# Shaping a nanobody against a recombinase family protein

The target is a recombinase family protein from Eubacteriales: MYQNINKIYHAAIYVRLSKEDGDISSSAKLESNSISNQKALILDFLKDKKDIEVVSVRVDDGYAGSNFERPAFQAMLEDIRHGIVDCVVVKDLSRFGREYIDSGKYIERLFPALGVRFIAIN

The starting nanobody, numbered sequentially, is: QVQLQESGGGLVQAGGSLRLSCAASGSNFSENLMGWYRQAPGKQREFVAISIREYISYAGSVKGRFTISRDNAKNTVYLQMNSLEPEDTAVYYCNVQEHTADYWGQGTQVTVSA

This is the structural model for those sequences.
């Protein structure tokens, strides 16, 4: 398989916790343990990837499954549009949302059209 | 209110060293991405180094010469720049990310003379 081994991807890590995935009501923390664990898992996965450089970490802590109230996701899309980010890394596909159409919009159409690499580590 | 205070820039001869510091105030950034970017005249701002938790990454052009470190107790990130070359001449910017917001310092000039 031939790849451009000179290319370094500039990655955004995207992390989301939805209320529907579980109510993590920690009385002691502003950032849930699930958010911290997702960041750690993704960063550990990426530490040995020589063709990927993390340049942002975007977090939506975690409300309804609606994409309309995801300010960090929207900030990531702006970074993509400006050419700052060309790789998106998530723990799994559920971080994009529950609606299959929304995931396909980004993963199957928008990201490929903009040359954005997508990685779900699970 | 978040403020970033950069220091340590200056003029140095090729082969020399400089250490940049960026002290952040207004929030605790121990779990956040902190990093360095640079912009040479007539060029786009480019990635230099980042640190988040135990993850550290460098641009290929500085790997082995530059070292990023942080002191979470002082809310400060450092960039040790060794074996400086004229091509490292740029304004260096501190960057901190907090979920949806990016904070940038005003920049510190680094000039490397031949």
């Amino acid at each position: 398989m031939y790849q451009n081994i000179n290319k370094i991807y500039h990655a955004a890590i995207y992390v989301r916790l939805s209320k529907e995935d579980g109510d993590i009501s920690s009385s002691a923390k502003l950032e849930s343990n699930s958010i911290s664990n997702q960041k750690a898992l993704i960063l550990d996965f990426l530490k040995d990837k020589k063709d990927i450089e993390v340049v942002s970490v975007r977090v939506d802590d975690g409300y309804a499954g609606s994409n309309f109230e995801r300010p960090a996701f929207q900030a990531m899309l702006e970074d993509i549009r400006h050419g700052i980010v060309d790789c998106v890394v998530v723990k799994d596909l559920s971080r994009f949302g529950r609606e299959y159409i929304d995931s396909g919009k980004y993963i199957e159409r928008l990201f490929p059209a903009l040359g954005v690499r997508f990685i779900a580590i699970n | 209110q978040v403020q970033l205070q950069e220091s340590g820039g200056g003029l140095v001869q090729a082969g020399g060293s400089l250490r940049l510091s960026c002290a952040a105030s207004g929030s605790n950034f121990s779990e956040n991405l902190m990093g360095w970017y640079r912009q040479a005249p007539g060029k786009q701002r480019e990635f230099v180094a980042i640190s988040i938790r135990e993850y550290i990454s460098y641009a290929g052009s500085v790997k082995g010469r530059f070292t990023i470190s942080r002191d979470n107790a002082k809310n400060t990130v450092y960039l040790q720049m060794n074996s400086l070359e004229p091509e490292d001449t740029a304004v260096y910017y501190c960057n901190v990310q907090e979920h949806t917001a990016d904070y940038w310092g005003q920049g510190t000039q680094v000039t490397v003379s031949a």

Every structure and every change in binding described here is predicted rather than measured.

## The CDR loops and the target's helices

The binder's E31 hydrogen-bonds through its backbone to target K39, I52 rests on target L43 and V57, Y58 grazes target E53, and T100 lies against target P71 and A72. Do E31M, I52W, Y58G and T100K confer improved recognition of the target?

Result: No, predicted recognition worsens sharply, and no reliable binding mode emerges. Tryptophan or lysine may be too large here.

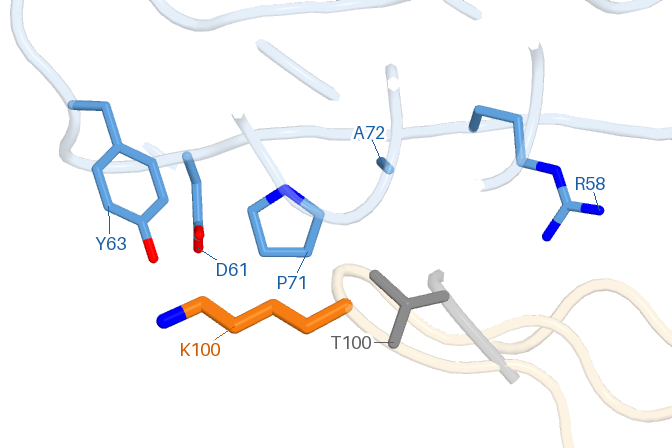
T100K near target R58, P71 and A72, with the old side chain gray, the new one orange and target residues blue. The close-ups each come from a single predicted structure, whose polar contacts are dashed; the text goes by what most predictions agree on, which may be fewer bonds.

The binder's Y55 lies against target L43, L46, K47 and V54, bonding to the last one's backbone, while Q97 bonds to the backbone of target V55 and V57. Its R53 skims target S36, A40 and L43. Can the mutant with E31S, R53L, Y55V and Q97I out-bind the running best?

Result: No, it is predicted to fall far short, with no dependable placement. Valine and isoleucine cannot form side-chain hydrogen bonds, which probably contributes.

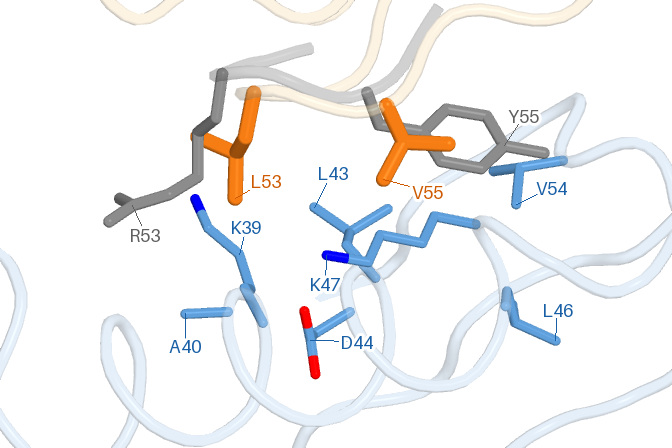
Y55V and R53L, overlaid on the earlier pose, near target A40, L43 and V54.

Return to binder Y58, beside target E53, and binder T100, on target P71 and A72. Would the mutant with Y58E and T100A bind less well than the running best?

Result: No, it is expected to bind better, and both mutations carry forward. A100 keeps the packing and adds a backbone hydrogen bond to target R58, while E58 remains peripheral. A smaller side chain may let CDR3 settle closer, though neither mutation is tested alone.

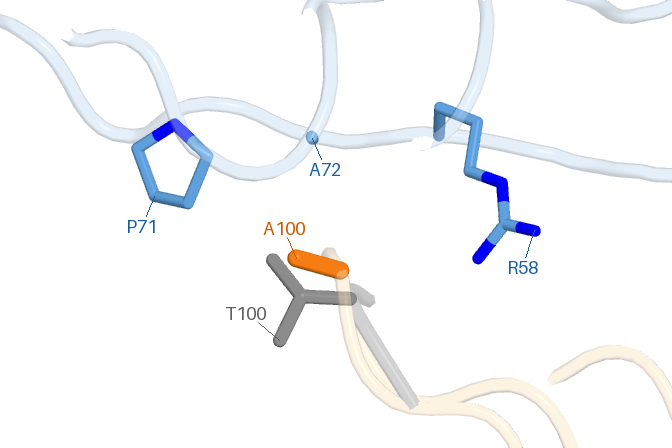
T100A beside target R58, P71 and A72.

The binder's L33 rests on target S56, R53 now hydrogen-bonds to target S36, and S57 brushes target E53 and V54. Do L33D, R53K and S57P improve recognition?

Result: No, modelled recognition is far worse. D33 gains a salt bridge to target K39, but the binder shifts: K53 only grazes target S36, and binder I50 and Y55 lose their hold on target V54. Proline may distort CDR2.

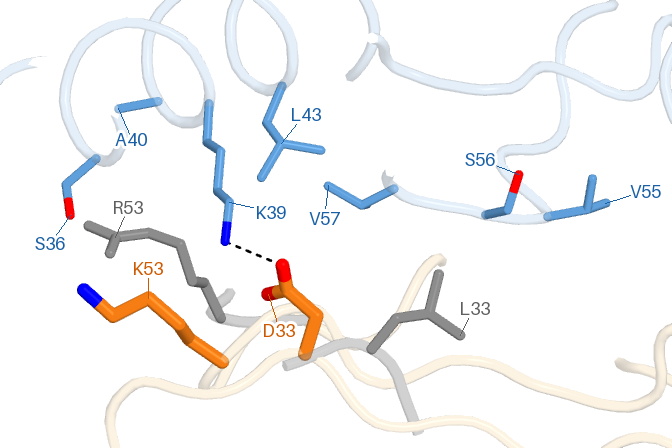
L33D and R53K near target S36, K39 and S56.

The binder's N28 and F29 make no lasting contact, R53 bonds to target S36, and E58 skims target E53. Can N28D, F29L, R53L and E58Y together beat the running best?

Result: No, predicted binding falls short. L53 meets target A40 and L43, but that packing may not repay the loss of arginine's hydrogen bond.

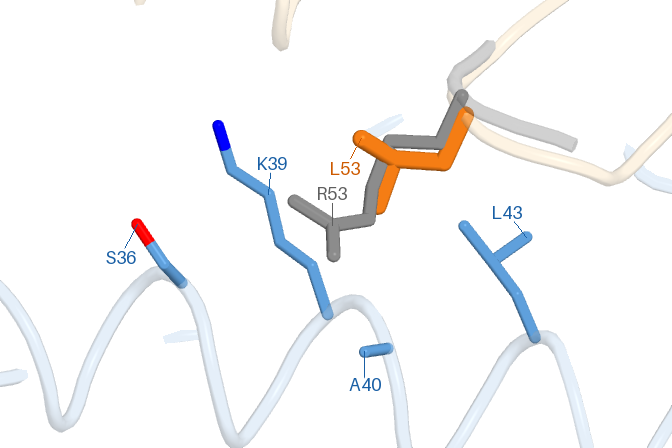
R53L beside target S36, A40 and L43.

## CDR3 at target P71 and A72

The binder's A100 sits on target P71 and A72, while R53, S57 and E58 keep the contacts just described. Would the mutant with R53L, S57N, E58Y and A100D bind less well?

Result: Yes, far less well by prediction, and its position is uncertain. Placing aspartate's charge against nonpolar residues could be one cost.

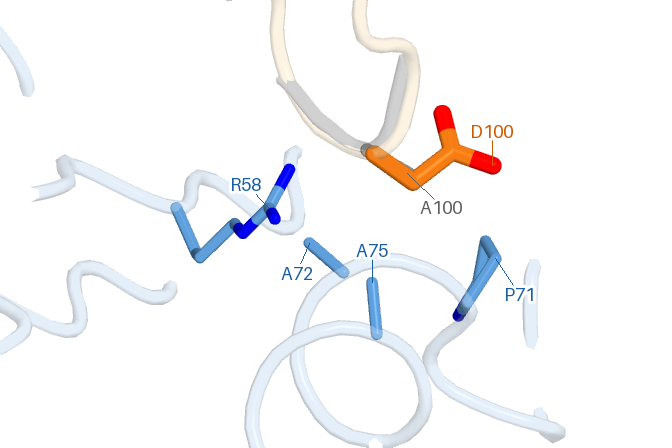
A100D near target R58, P71 and A72.

The binder's L33 and I50 lean on target S56 and V54 respectively. Do L33N and I50L, joined by S57A and A100L, confer better recognition?

Result: No, computed recognition drops steeply, without a convincing complex. Leucine may crowd target P71 and A72, or asparagine may weaken the nonpolar packing at binder position 33.

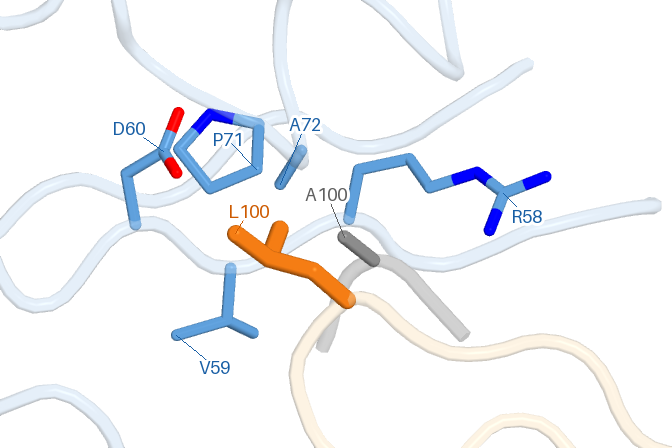
A100L, overlaid on the earlier pose, near target R58, P71 and A72.

The binder's E58 hardly reaches target E53, whereas A100 bonds through its backbone to target R58. Can the mutant with E58Y and A100W out-bind the running best?

Result: No, it falls short in the prediction. W100 still touches target P71 and A72, but the backbone bond disappears, perhaps because the large ring holds the loop away.

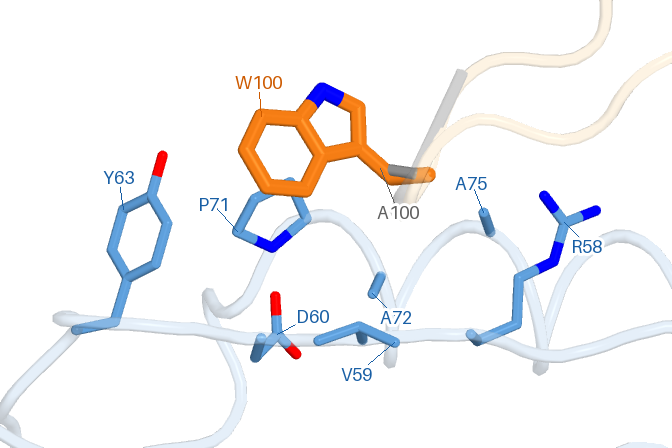
A100W beside target R58, P71 and A72.

## Along the target's strands

The binder's N32 has no stable partner, I50 rests on target V54, E58 grazes target E53, and H99 touches target V59. Would the mutant with N32E, I50A, E58Y and H99F bind less well?

Result: No, it is predicted to bind better and becomes the running best. E32 forms a salt bridge with target K39, F99 covers target V59 and D61, and Y58 makes a backbone hydrogen bond to target E53. A50 nearly lets go of target V54. The charge pair and broader ring contact plausibly outweigh that loss, but the credit cannot be divided.

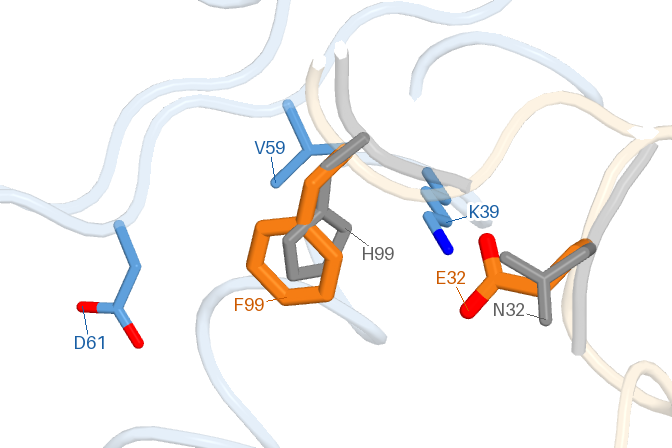
H99F and N32E near target K39, V59 and D61.

The binder's R53, S57 and Y58 now hydrogen-bond to target S36, V54 and E53 respectively, and F99 lies on target V59 and D61. Do R53K, S57R, Y58F and F99Y improve recognition?

Result: No, predicted recognition worsens. Y99 reaches target I35, but R57 and F58 lack their predecessors' hydrogen bonds, and binder Y55 loses some contacts. A loosened CDR2 is the likely cost.

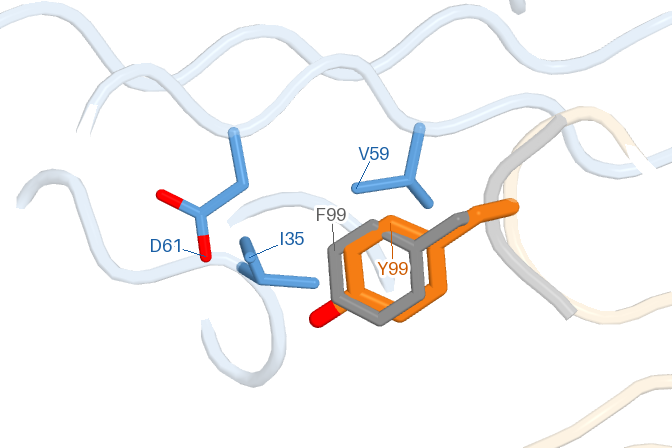
F99Y beside target I35, V59 and D61.

The binder's L33 rests on target S56 and V57, and Q97 hydrogen-bonds to both. Its S57 bonds to target V54, and A101 brushes target R58. Can the mutant with L33I, S57Q, Q97D and A101K out-bind the running best?

Result: No, it is computed to fall far behind and cannot be placed reliably. Aspartate cannot donate hydrogen bonds as glutamine does, and lysine may repel target R58.

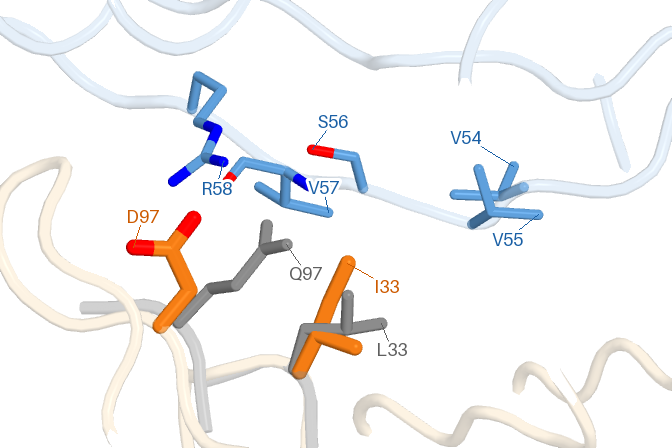
Q97D and L33I, overlaid on the earlier pose, near target S56 and V57.

The binder's I52 nestles against target L43 and V57, and D102 forms a salt bridge with target R58. Would the mutant with I52M and D102N bind less well?

Result: Yes, predicted binding is much weaker, with no clear docking arrangement. Asparagine removes the charge and methionine changes the nonpolar shape; either could be responsible.

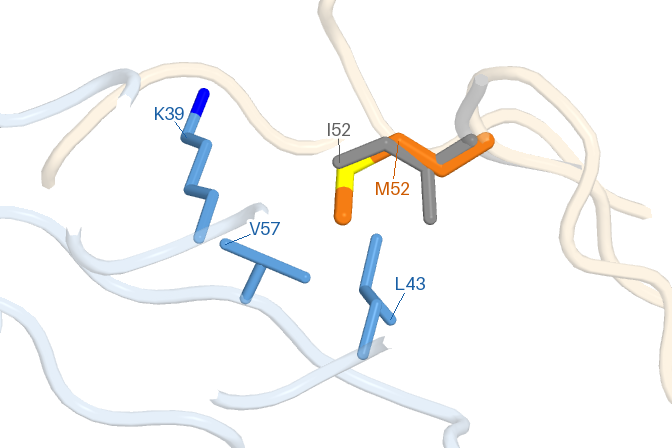
I52M near target K39, L43 and V57.

The binder's Y55 hydrogen-bonds to the backbone of target I52 and V54, while its own I52 and Q97 both contact target V57. Do I52Y, Y55F and Q97A confer improved recognition?

Result: No, modelled recognition worsens greatly, leaving no trustworthy complex. Removing the hydroxyl and amide probably costs hydrogen bonds, and Y52 may not fit.

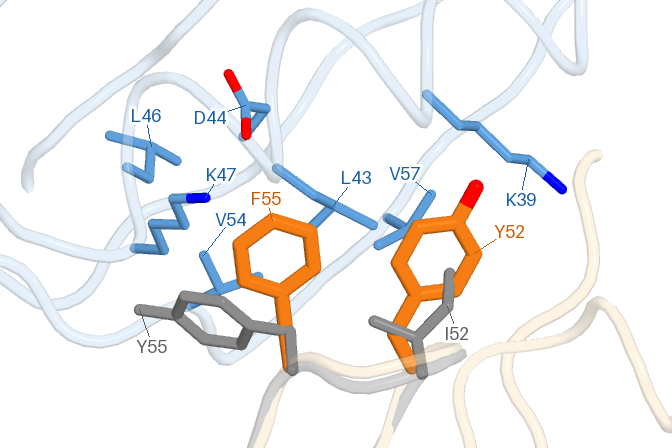
Y55F and I52Y, overlaid on the earlier pose, near target L43, V54 and V57.

## CDR2 and CDR3 across the site

The binder's I56 and A101 only skim target E53 and R58 respectively, while F99 covers target V59 and D61. Can the mutant with I56R, F99Y and A101D out-bind the running best?

Result: Yes, it is predicted to, and all three mutations are kept. Y99 adds contact with target I35. R56 and D101 still touch lightly, though each may benefit from an oppositely charged target neighbour. F99Y also appears in an earlier, poorer mutant, so it does not guarantee a gain.

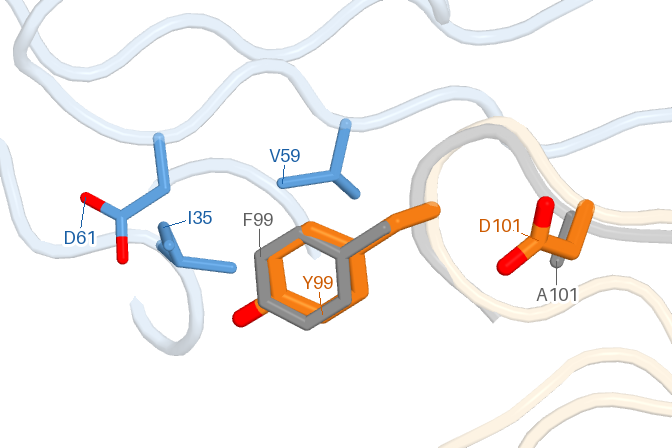
F99Y and A101D with target I35, V59 and D61.

The binder's L33 lies on target S56 and V57, R53 bonds to target S36, and Y55 and S57 both bond to target V54. Would the mutant with L33Y, R53K, Y55L and S57F bind less well?

Result: Yes, it is expected to bind far less well, and no settled pose appears. Losing both CDR2 hydroxyls may release the target's backbone, and the new rings may crowd it.

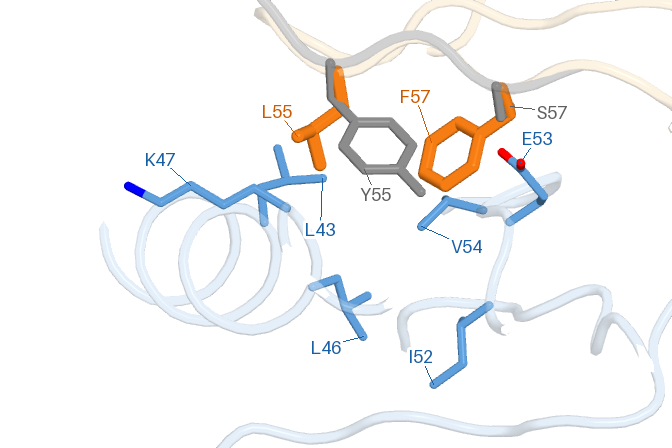
Y55L and S57F, overlaid on the earlier pose, near target L43, E53 and V54.

The binder's I52 and Y55 share target L43, and Y58 bonds through its backbone to target E53. Do I52D, Y55F and Y58R improve recognition?

Result: No, predicted recognition is far poorer, and the binding mode is unresolved. Burying aspartate against target L43 and V57 is probably costly, as is losing the hydroxyl of binder Y55.

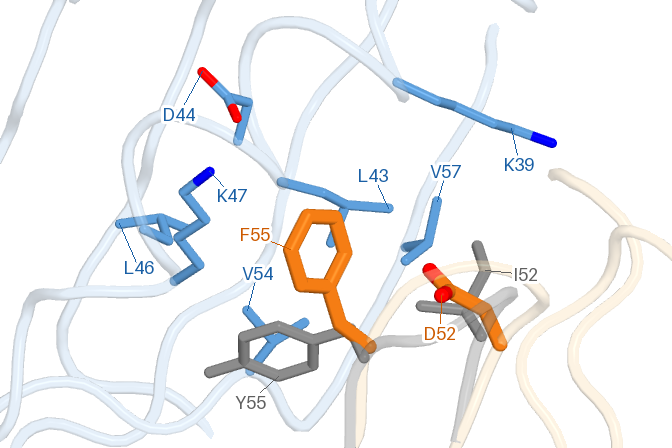
Y55F and I52D, overlaid on the earlier pose, near target L43, V54 and V57.

The binder's Y58 bonds to target E53, and Y99 spans target I35, V59 and D61. Can the mutant with Y58H and Y99P out-bind the running best?

Result: No, computed binding falls far short. H58 keeps the backbone bond, but P99 reaches only target V59. The lost ring and proline's constraint on CDR3 are likely causes.

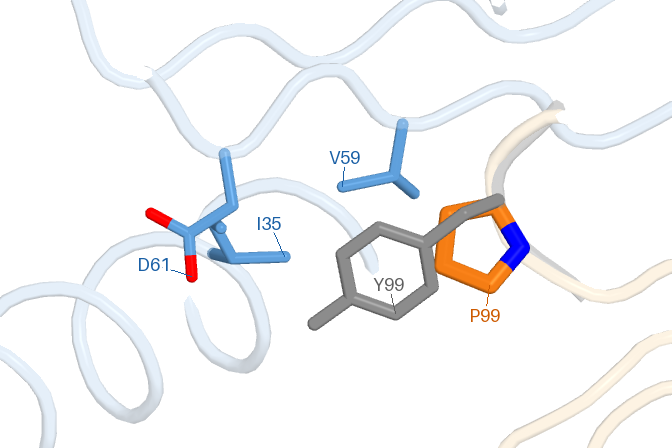
Y99P beside target I35, V59 and D61.

## The whole interface

The best design carries N32E, I50A, I56R, H99Y, T100A and A101D, with tyrosine restored at position 58, and is predicted to bind far better than the start.

Its sequence is: QVQLQESGGGLVQAGGSLRLSCAASGSNFSEELMGWYRQAPGKQREFVAASIREYRSYAGSVKGRFTISRDNAKNTVYLQMNSLEPEDTAVYYCNVQEYADDYWGQGTQVTVSA

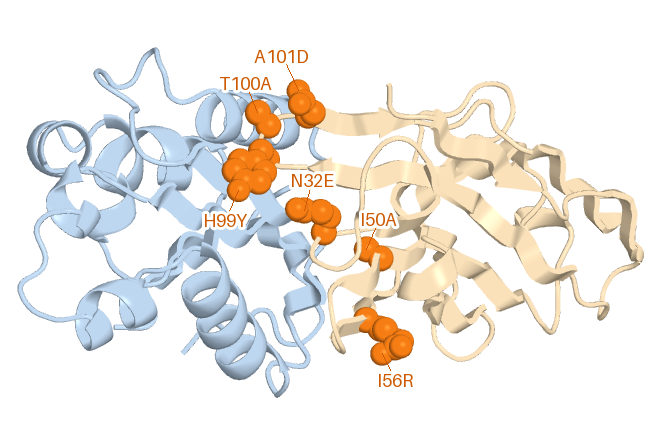
The final complex, with the target pale blue, the binder pale orange and side chains that differ from the start as orange spheres.

So what does this target want? The predictions favor nonpolar packing from binder L33 and I52 around target V57, with the ring of binder Y55 on target L43, L46 and V54. They also favor hydrogen bonds from binder Y55, S57 and Q97 to the target's strand backbone, and from binder R53 to target S36. Around this core, they prefer acidic side chains at binder 32 and 102 for target K39 and R58, an aromatic ring at 99 over target V59, and a small residue at 100 against target P71 and A72.

They disfavor bulk or charge at binder 52 and 100, proline at 57 or 99, and removing the hydrogen-bond donors at 55 and 97. Because every mutant combines mutations, each of these preferences remains an inference.